# Reading an antibody interface with ribosomal protein uS15

The starting design is an antibody Fv that rests against the helices and C-terminal tail of its target, small ribosomal subunit protein uS15 from Campylobacter jejuni. All structures and binding outcomes here are computed predictions, not measurements.

Target: MALDSAKKAEIVAKFAKKPGDTGSTEVQVALLTARIAELTEHLKIYKKDFSSRLGLLKLVGQRKRLLSYLKRKDYNSYSKLITELNLRDK

Starting design: VH: QVQLVQSGAEVKKPGASVKVSCKASGYTFTFDRINWVRQAPGQGLEWMGWIDLSSGDTNYAQKVQGRVTMTADTSTSTAYMDLRSLRSDDTAVYYCARSDYIFQNYEMDVWGQGTTVTVSS VL: DIVMTQTPLSLSVTPGQPASISCKSSQSLLGVLGNNYLYWYLQKPGQPPQLLIYKASNRYSGVPDRFSGSGSGTDFTLKISRVEAEDVGIYYCMQTRNDPYTFGQGTKVEIK

The two are predicted to dock like this:
């Protein structure tokens, strides 16, 4: 499942640390969160799609690693991000 | 299908503790958190906290912080809620309810049958 | 804490007629990715709560299509297009936008 280009641009604009920023940890976490949400809704319908289930687990793991990194480097940004994205990462 | 089965009713005196169990079954690859929600007689619902079955991480409502301990046995997918220093206003039905924190919905989609805890002198 | 206010608190409905329940939050439940973290539950007499609607407008699996949710931000509505006898009970809205999760006071729906 892929995000549509307009949705990606909207997310990048919301979370970018500066204009043109598409690669910061905050942007990556936000994009992963949107992809996880779409794949989650897909799997509520297609429960035996094991390929997509594996993909979901990889995205969740990637997001967890990025959040752990951000928590160490910039706790204030981490705290704001998890609140904005409605994540309960503790 | 996923089920949550809770331990039986308890009658306690003020100052005692109660430990309620909640066993999840019917699914082995969930990223479950078990929420605990209580309902005093004739009252609404009050969220108490959750525990992550896989990690043991907890998050407690501030109102019960310091009196509640939530634990889990990941090998049996069983969650426990221990409430200490019981008072008469802790009399309630205690529910466990599953949510999947991975999906950001945090919907409590499967609920246990409830465990009645009565605190009386 | 986010305060969830339901109106009405009690509702008596003629069978087959529509019902509408309002839920108002003290803070926006809209996430930056466009989801509203608002949920509707029904607690039938003598039963645990059951999920009806998640993320404001999505029917949970097995929920009849006479139930619909709408709204965004701070104002949300649950509608039952034709109330049936099995719909009696107490309806709660709940939010997960912030900790702690909080419920409305409940709306008791009865058949008259």
């Amino acid at each position: 499942m892929a995000l549509d280009s307009a949705k990606k641009a909207e997310i990048v604009a919301k979370f970018a640390k500066k204009p043109g920023d598409t690669g910061s940890t905050e942007v990556q976490v936000a994009l992963l969160t949107a992809r996880i949400a779409e794949l989650t809704e897909h799997l509520k319908i297609y429960k035996k799609d094991f390929s997509s289930r594996l993909g979901l687990l990889k995205l969740v793991g990637q997001r967890k690693r990025l959040l752990s990194y951000l928590k160490r480097k910039d706790y204030n940004s981490y705290s704001k991000l998890i609140t904005e994205l409605n994540l309960r990462d503790k | 299908q996923v089920q949550l089965v809770q331990s039986g009713a308890e009658v306690k005196k003020p100052g005692a503790s109660v430990k309620v169990s909640c066993k999840a079954s019917g699914y082995t690859f969930t990223f479950d958190r078990i929420n605990w929600v209580r309902q005093a007689p004739g009252q609404g619902l009050e969220w108490m906290g959750w525990i992550d079955l896989s990690s043991g991480d907890t998050n407690y409502a501030q109102k019960v912080q310091g009196r509640v301990t939530m634990t889990a046995d990941t090998s049996t997918s069983t969650a426990y809620m221990d409430l200490r220093s019981l008072r008469s206003d802790d009399t309630a039905v205690y529910y466990c309810a599953r949510s999947d924190y991975i999906f950001q919905n945090y919907e409590m989609d499967v609920w246990g049958q409830g465990t009645t805890v009565t605190v009386s002198s | 804490d986010i305060v969830m206010t339901q109106t009405p608190l009690s509702l008596s409905v003629t069978p087959g007629q529509p019902a509408s329940i309002s839920c108002k939050s003290s803070q926006s439940l809209l996430g930056v990715l466009g989801n509203n973290y608002l949920y509707w539950y029904l607690q039938k007499p003598g039963q645990p709560p059951q999920l009806l609607i998640y993320k404001a407008s999505n029917r949970y699996s097995g929920v009849p299509d006479r139930f619909s949710g709408s709204g965004s931000g701070t104002d949300f509505t649950l509608k039952i297009s034709r109330v049936e006898a099995e719909d009696v009970g107490i309806y709660y809205c709940m939010q997960t936008r912030n900790d702690p999760y909080t419920f409305g006071q409940g709306t008791k729906v009865e058949i008259k």

Binder residues carry H: for the heavy chain or L: for the light chain, and target residues have no prefix. Numbering is sequential along each chain.

In CDR-L1, L:L33 nestles among I11, T33, A34 and L85. In the tail, R88 meets H:W50, H:Y106 and L:D99, while H:E107 pairs with K44 on a helix. Each variant is compared with its parent, the best design so far.

## Around the tail and the helices

Does S to D at position H:99 weaken or strengthen the predicted association? It does neither, so the parent stays. Neither side chain makes a lasting target contact from this CDR-H3 position.

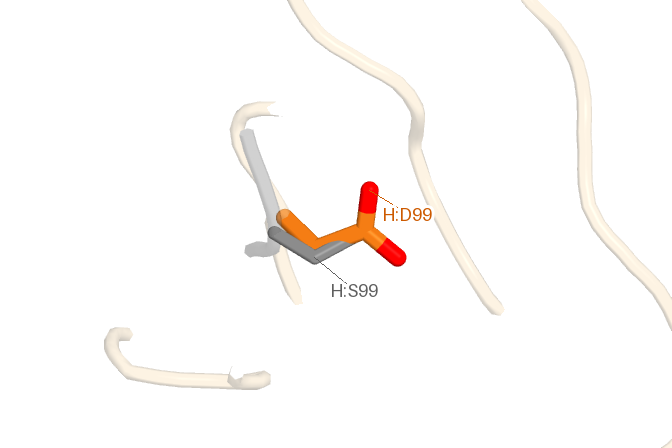
S to D at position H:99, with the old side chain gray and the new one orange; target residues, blue in close-ups, are too distant to appear. Each close-up shows one of several predicted models, with close polar atoms joined by dashes; the text goes by what most predictions agree on, which may be fewer bonds.

Does L to I at position L:33 make this a weaker binder? Yes, it is predicted to be weaker, and leucine stays. The isoleucine variant cannot be placed reliably, so its contacts are unknown. Branching closer to the backbone may fit poorly where leucine lies against I11, T33, A34 and L85.

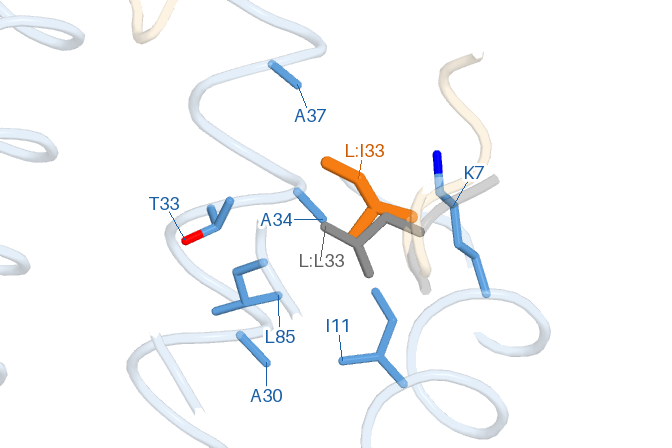
L to I at position L:33, with I11, T33, A34 and L85.

Should F to Q at position H:103 give worse binding than the parent's? No, the prediction is about the same, and the mutation is set aside. Phenylalanine in this CDR-H3 position only grazes T40, whereas glutamine lies against I36, A37 and T40. Losses elsewhere, including H:W50 against R88, may offset that gain.

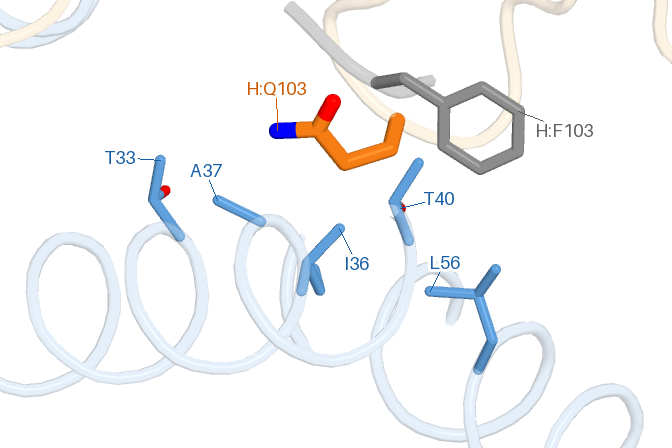
F to Q at position H:103, with I36, A37 and T40.

Does D to E at position L:99 weaken binding? Yes, in the model it does, so aspartate stays. This CDR-L3 residue forms a salt bridge with R88. Glutamate keeps the charge, suggesting that its extra length is the trouble, but there is no dependable structure to confirm this.

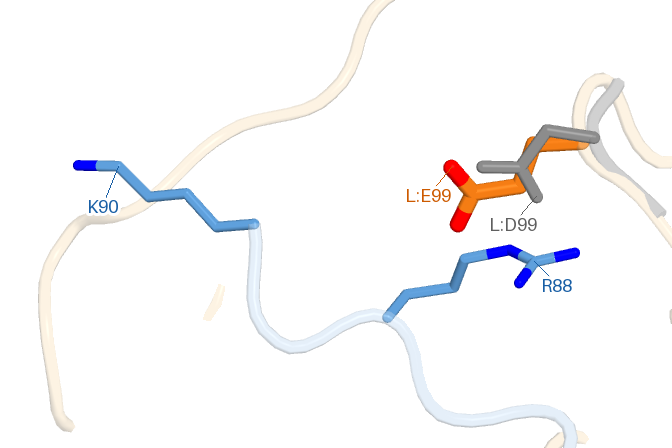
D to E at position L:99, with R88 and K90.

Does F to T at position H:103 loosen or tighten the association? Neither is predicted, and the parent stands. Threonine settles against T40, which phenylalanine only brushes, but H:Y106 loses its packing with N86 and R88.

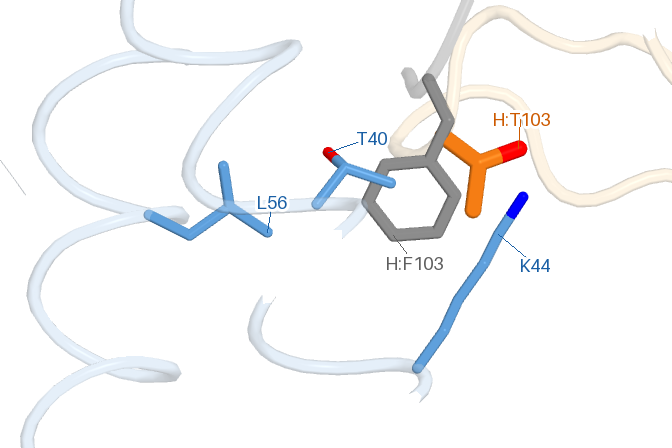
F to T at position H:103, with T40, K44 and L56.

Does Y to Q at position L:101 make the antibody a weaker binder? No, computed binding is essentially unchanged, and tyrosine stays. Both residues merely skim R88 from CDR-L3, so there may be little to lose.

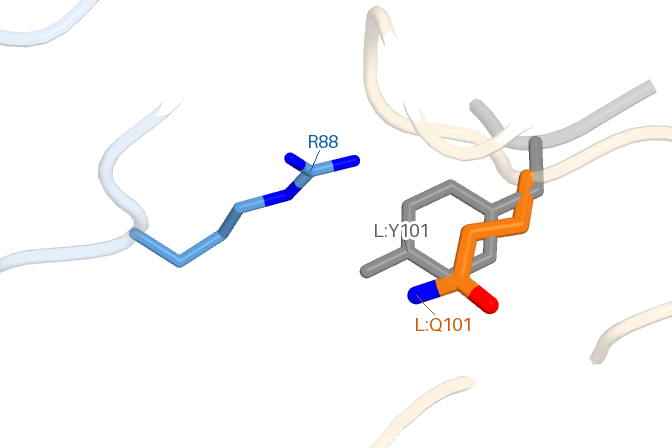
Y to Q at position L:101, with R88.

Should a variant combining R to D at position H:33, S to D at position H:99 and F to I at position H:103 bind worse than the parent? No, it is expected to bind far better, and it becomes the parent.

In CDR-H1, H:R33 offers a hydrogen bond to the R88 backbone but brings positive charge to a positive tail. H:D33 instead forms salt bridges with R88 and K90. H:D99 now pairs with R88, and H:I103 rests on T40. H:D52 also gains a bridge to K90, while L:D99 loses its own to R88. Better charge matching is the likely explanation, though no single mutation can take the credit. H:D99 makes no difference alone, so any benefit from it depends on its company.

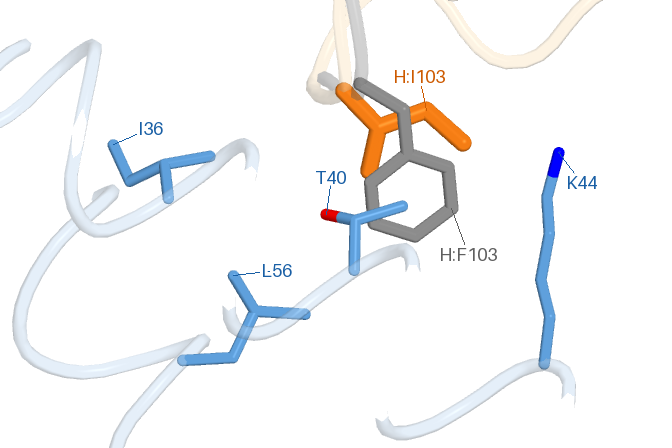
F to I at position H:103, with I36, T40, K44 and L56.

## CDR-L1 and the heavy-chain loops

Does V to A at position L:32 weaken binding? No, it slightly strengthens predicted binding and is carried forward. Alanine keeps valine's backbone hydrogen bond to K14 and its contact with F15 and E84, and adds a backbone-to-backbone hydrogen bond with E84. The smaller side chain may let CDR-L1 draw closer.

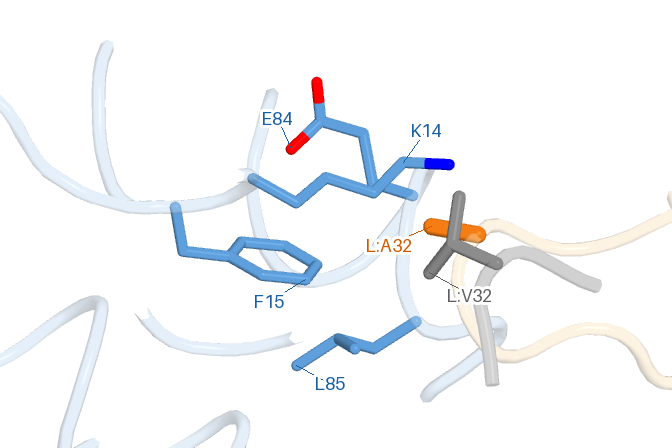
V to A at position L:32, with K14, F15 and E84.

Do F to W at position H:29, A to I at position L:32 and R to N at position L:97 together weaken or strengthen the association? They weaken it in the model, and none is kept. H:W29 loses phenylalanine's contact with L57, and L:I32 loses the backbone bond with E84. L:N97 only brushes N86, where arginine hydrogen-bonds to both N86 and the T83 backbone. Any of these losses could contribute.

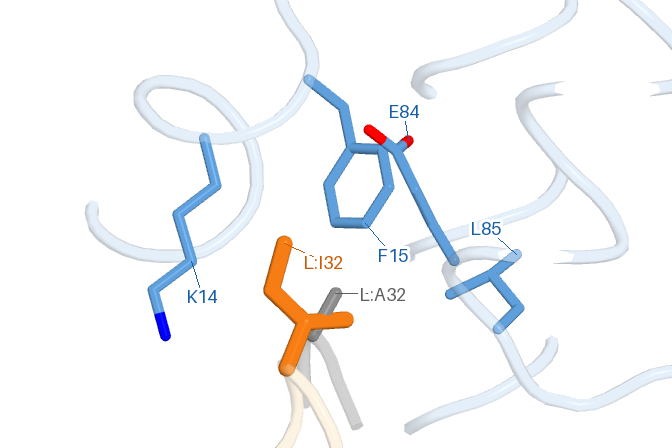
A to I at position L:32, with K14, F15 and E84.

Do F to E at position H:29, Q to W at position H:104 and Y to Q at position L:37 make a weaker binder? No, predicted binding is about the same, and the parent stays. H:E29 trades contact with L57 for a salt bridge to R53. H:W104 gives up a hydrogen bond to R63 to lie against L43 and K44, and L:Q37 adds a hydrogen bond to its neighbor N86. Meanwhile H:Y106 loses much of its hold on the tail, so gains and losses may cancel.

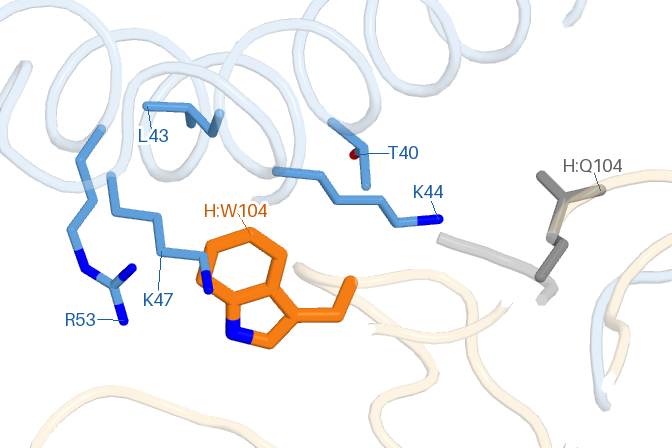
Q to W at position H:104, with L43 and K44, and the old binder overlaid on the new pose.

Should the variant with I to E at position H:102 bind worse than the parent? Probably so, according to the prediction, and it is not kept. Isoleucine lightly touches I36 and V60, while glutamate lies against V60 and makes a backbone hydrogen bond to R63. These contacts do not explain a loss, although a charge with no salt-bridge partner may be costly beside nonpolar V60.

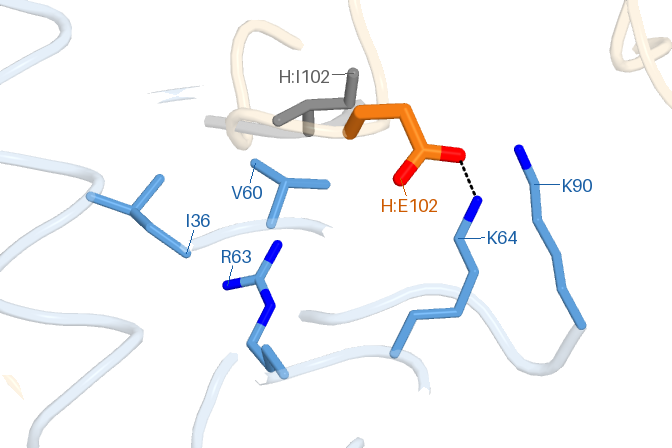
I to E at position H:102, with V60, R63, K64 and K90.

Do Y to L at position H:101, N to T at position H:105 and L to I at position L:33 weaken binding? Yes, predicted binding is far worse, and all are dropped. In the parent, H:Y101 grazes K90 and H:N105 grazes E41 and K44, while L:L33 sits in its largely hydrophobic pocket. The variant has no trustworthy pose. L:I33 is a suspect because it also hurts alone, but the other mutations may add to the damage.

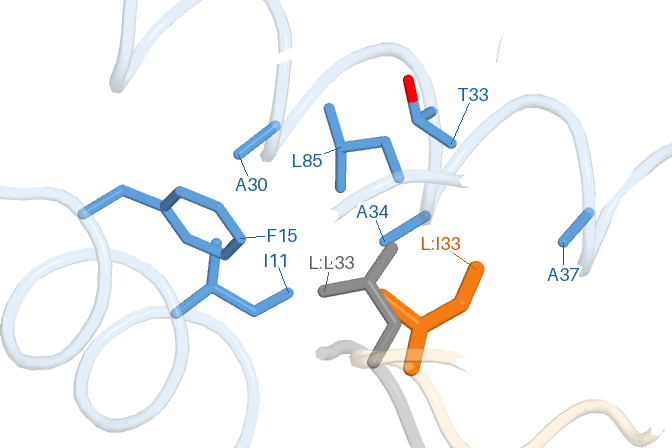
L to I at position L:33, with I11, F15, T33, A34 and L85.

## The middle of CDR-H3

Does I to T at position H:103 weaken or strengthen the association? It strengthens it slightly in the model, and threonine is kept. Both residues rest on T40, so the contacts offer no explanation. Threonine only ties with phenylalanine in the starting design, which suggests a mild or context-dependent preference.

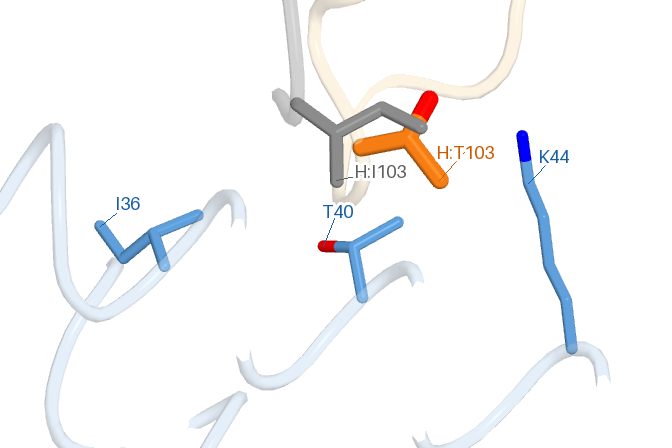
I to T at position H:103, with I36, T40 and K44.

Does Y to G at position H:101 make this a weaker binder? No, a slightly stronger one is predicted, and it becomes the parent. Both residues hardly reach K90, and L:R97 loses its hydrogen bond to N86. Glycine may let the loop bend more comfortably, but the contacts do not account for the gain.

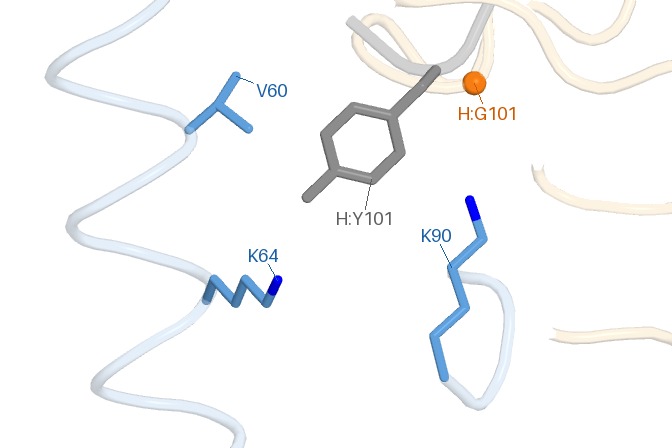
Y to G at position H:101, with V60, K64 and K90.

Should I to D at position H:102 leave binding worse than the parent's? No, it is expected to be better, and the mutation is kept. Aspartate preserves isoleucine's contact with V60, adds a backbone hydrogen bond to R63 and forms salt bridges with K64 and K90. Glutamate makes neither bridge, so placement of the charge seems to matter. However, this parent also carries H:G101 and H:T103, so side-chain length may not be the whole difference.

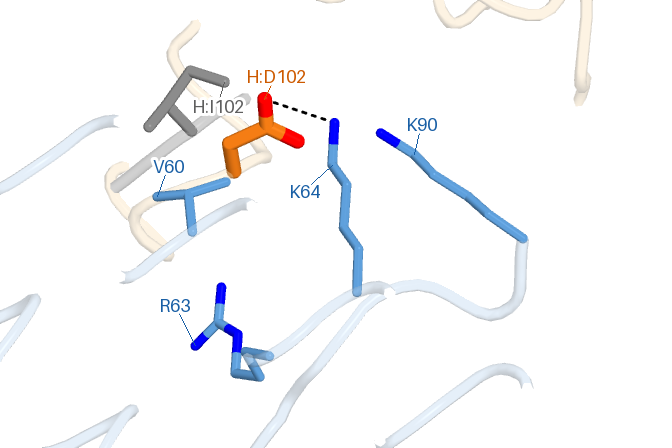
I to D at position H:102, with V60, R63, K64 and K90.

## The whole interface

The best design carries H:D33, H:D99, H:G101, H:D102, H:T103 and L:A32. It is predicted to bind far better than the start, with a confidently modelled interface.

Final design: VH: QVQLVQSGAEVKKPGASVKVSCKASGYTFTFDDINWVRQAPGQGLEWMGWIDLSSGDTNYAQKVQGRVTMTADTSTSTAYMDLRSLRSDDTAVYYCARDDGDTQNYEMDVWGQGTTVTVSS VL: DIVMTQTPLSLSVTPGQPASISCKSSQSLLGALGNNYLYWYLQKPGQPPQLLIYKASNRYSGVPDRFSGSGSGTDFTLKISRVEAEDVGIYYCMQTRNDPYTFGQGTKVEIK

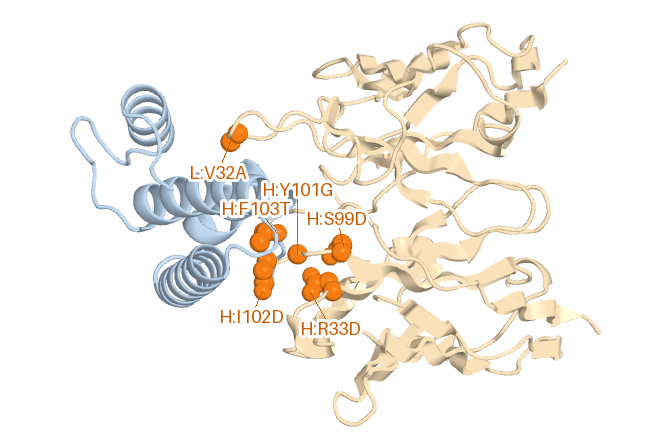
The final complex, with the target pale blue, the binder pale orange and side chains that differ from the start as orange spheres.

The predictions favor acidic side chains around the target's basic tail. Aspartates at H:33, H:52, H:99 and H:102 between them engage R88, K90 and nearby K64, while the aromatic rings of H:W50 and H:Y106 lie against the tail. On the helices, they favor leucine at L:33 and a small residue at L:32, with H:E107 pairing with K44. Glycine at H:101 and threonine at the tolerant H:103 are slight preferences.

The predictions argue against isoleucine at L:33, glutamate at L:99 and probably glutamate at H:102. Less directly, they also disfavor a positive charge at H:33. For this target, matching charge or hydrophobicity appears to help only when the side chain's shape and reach also fit.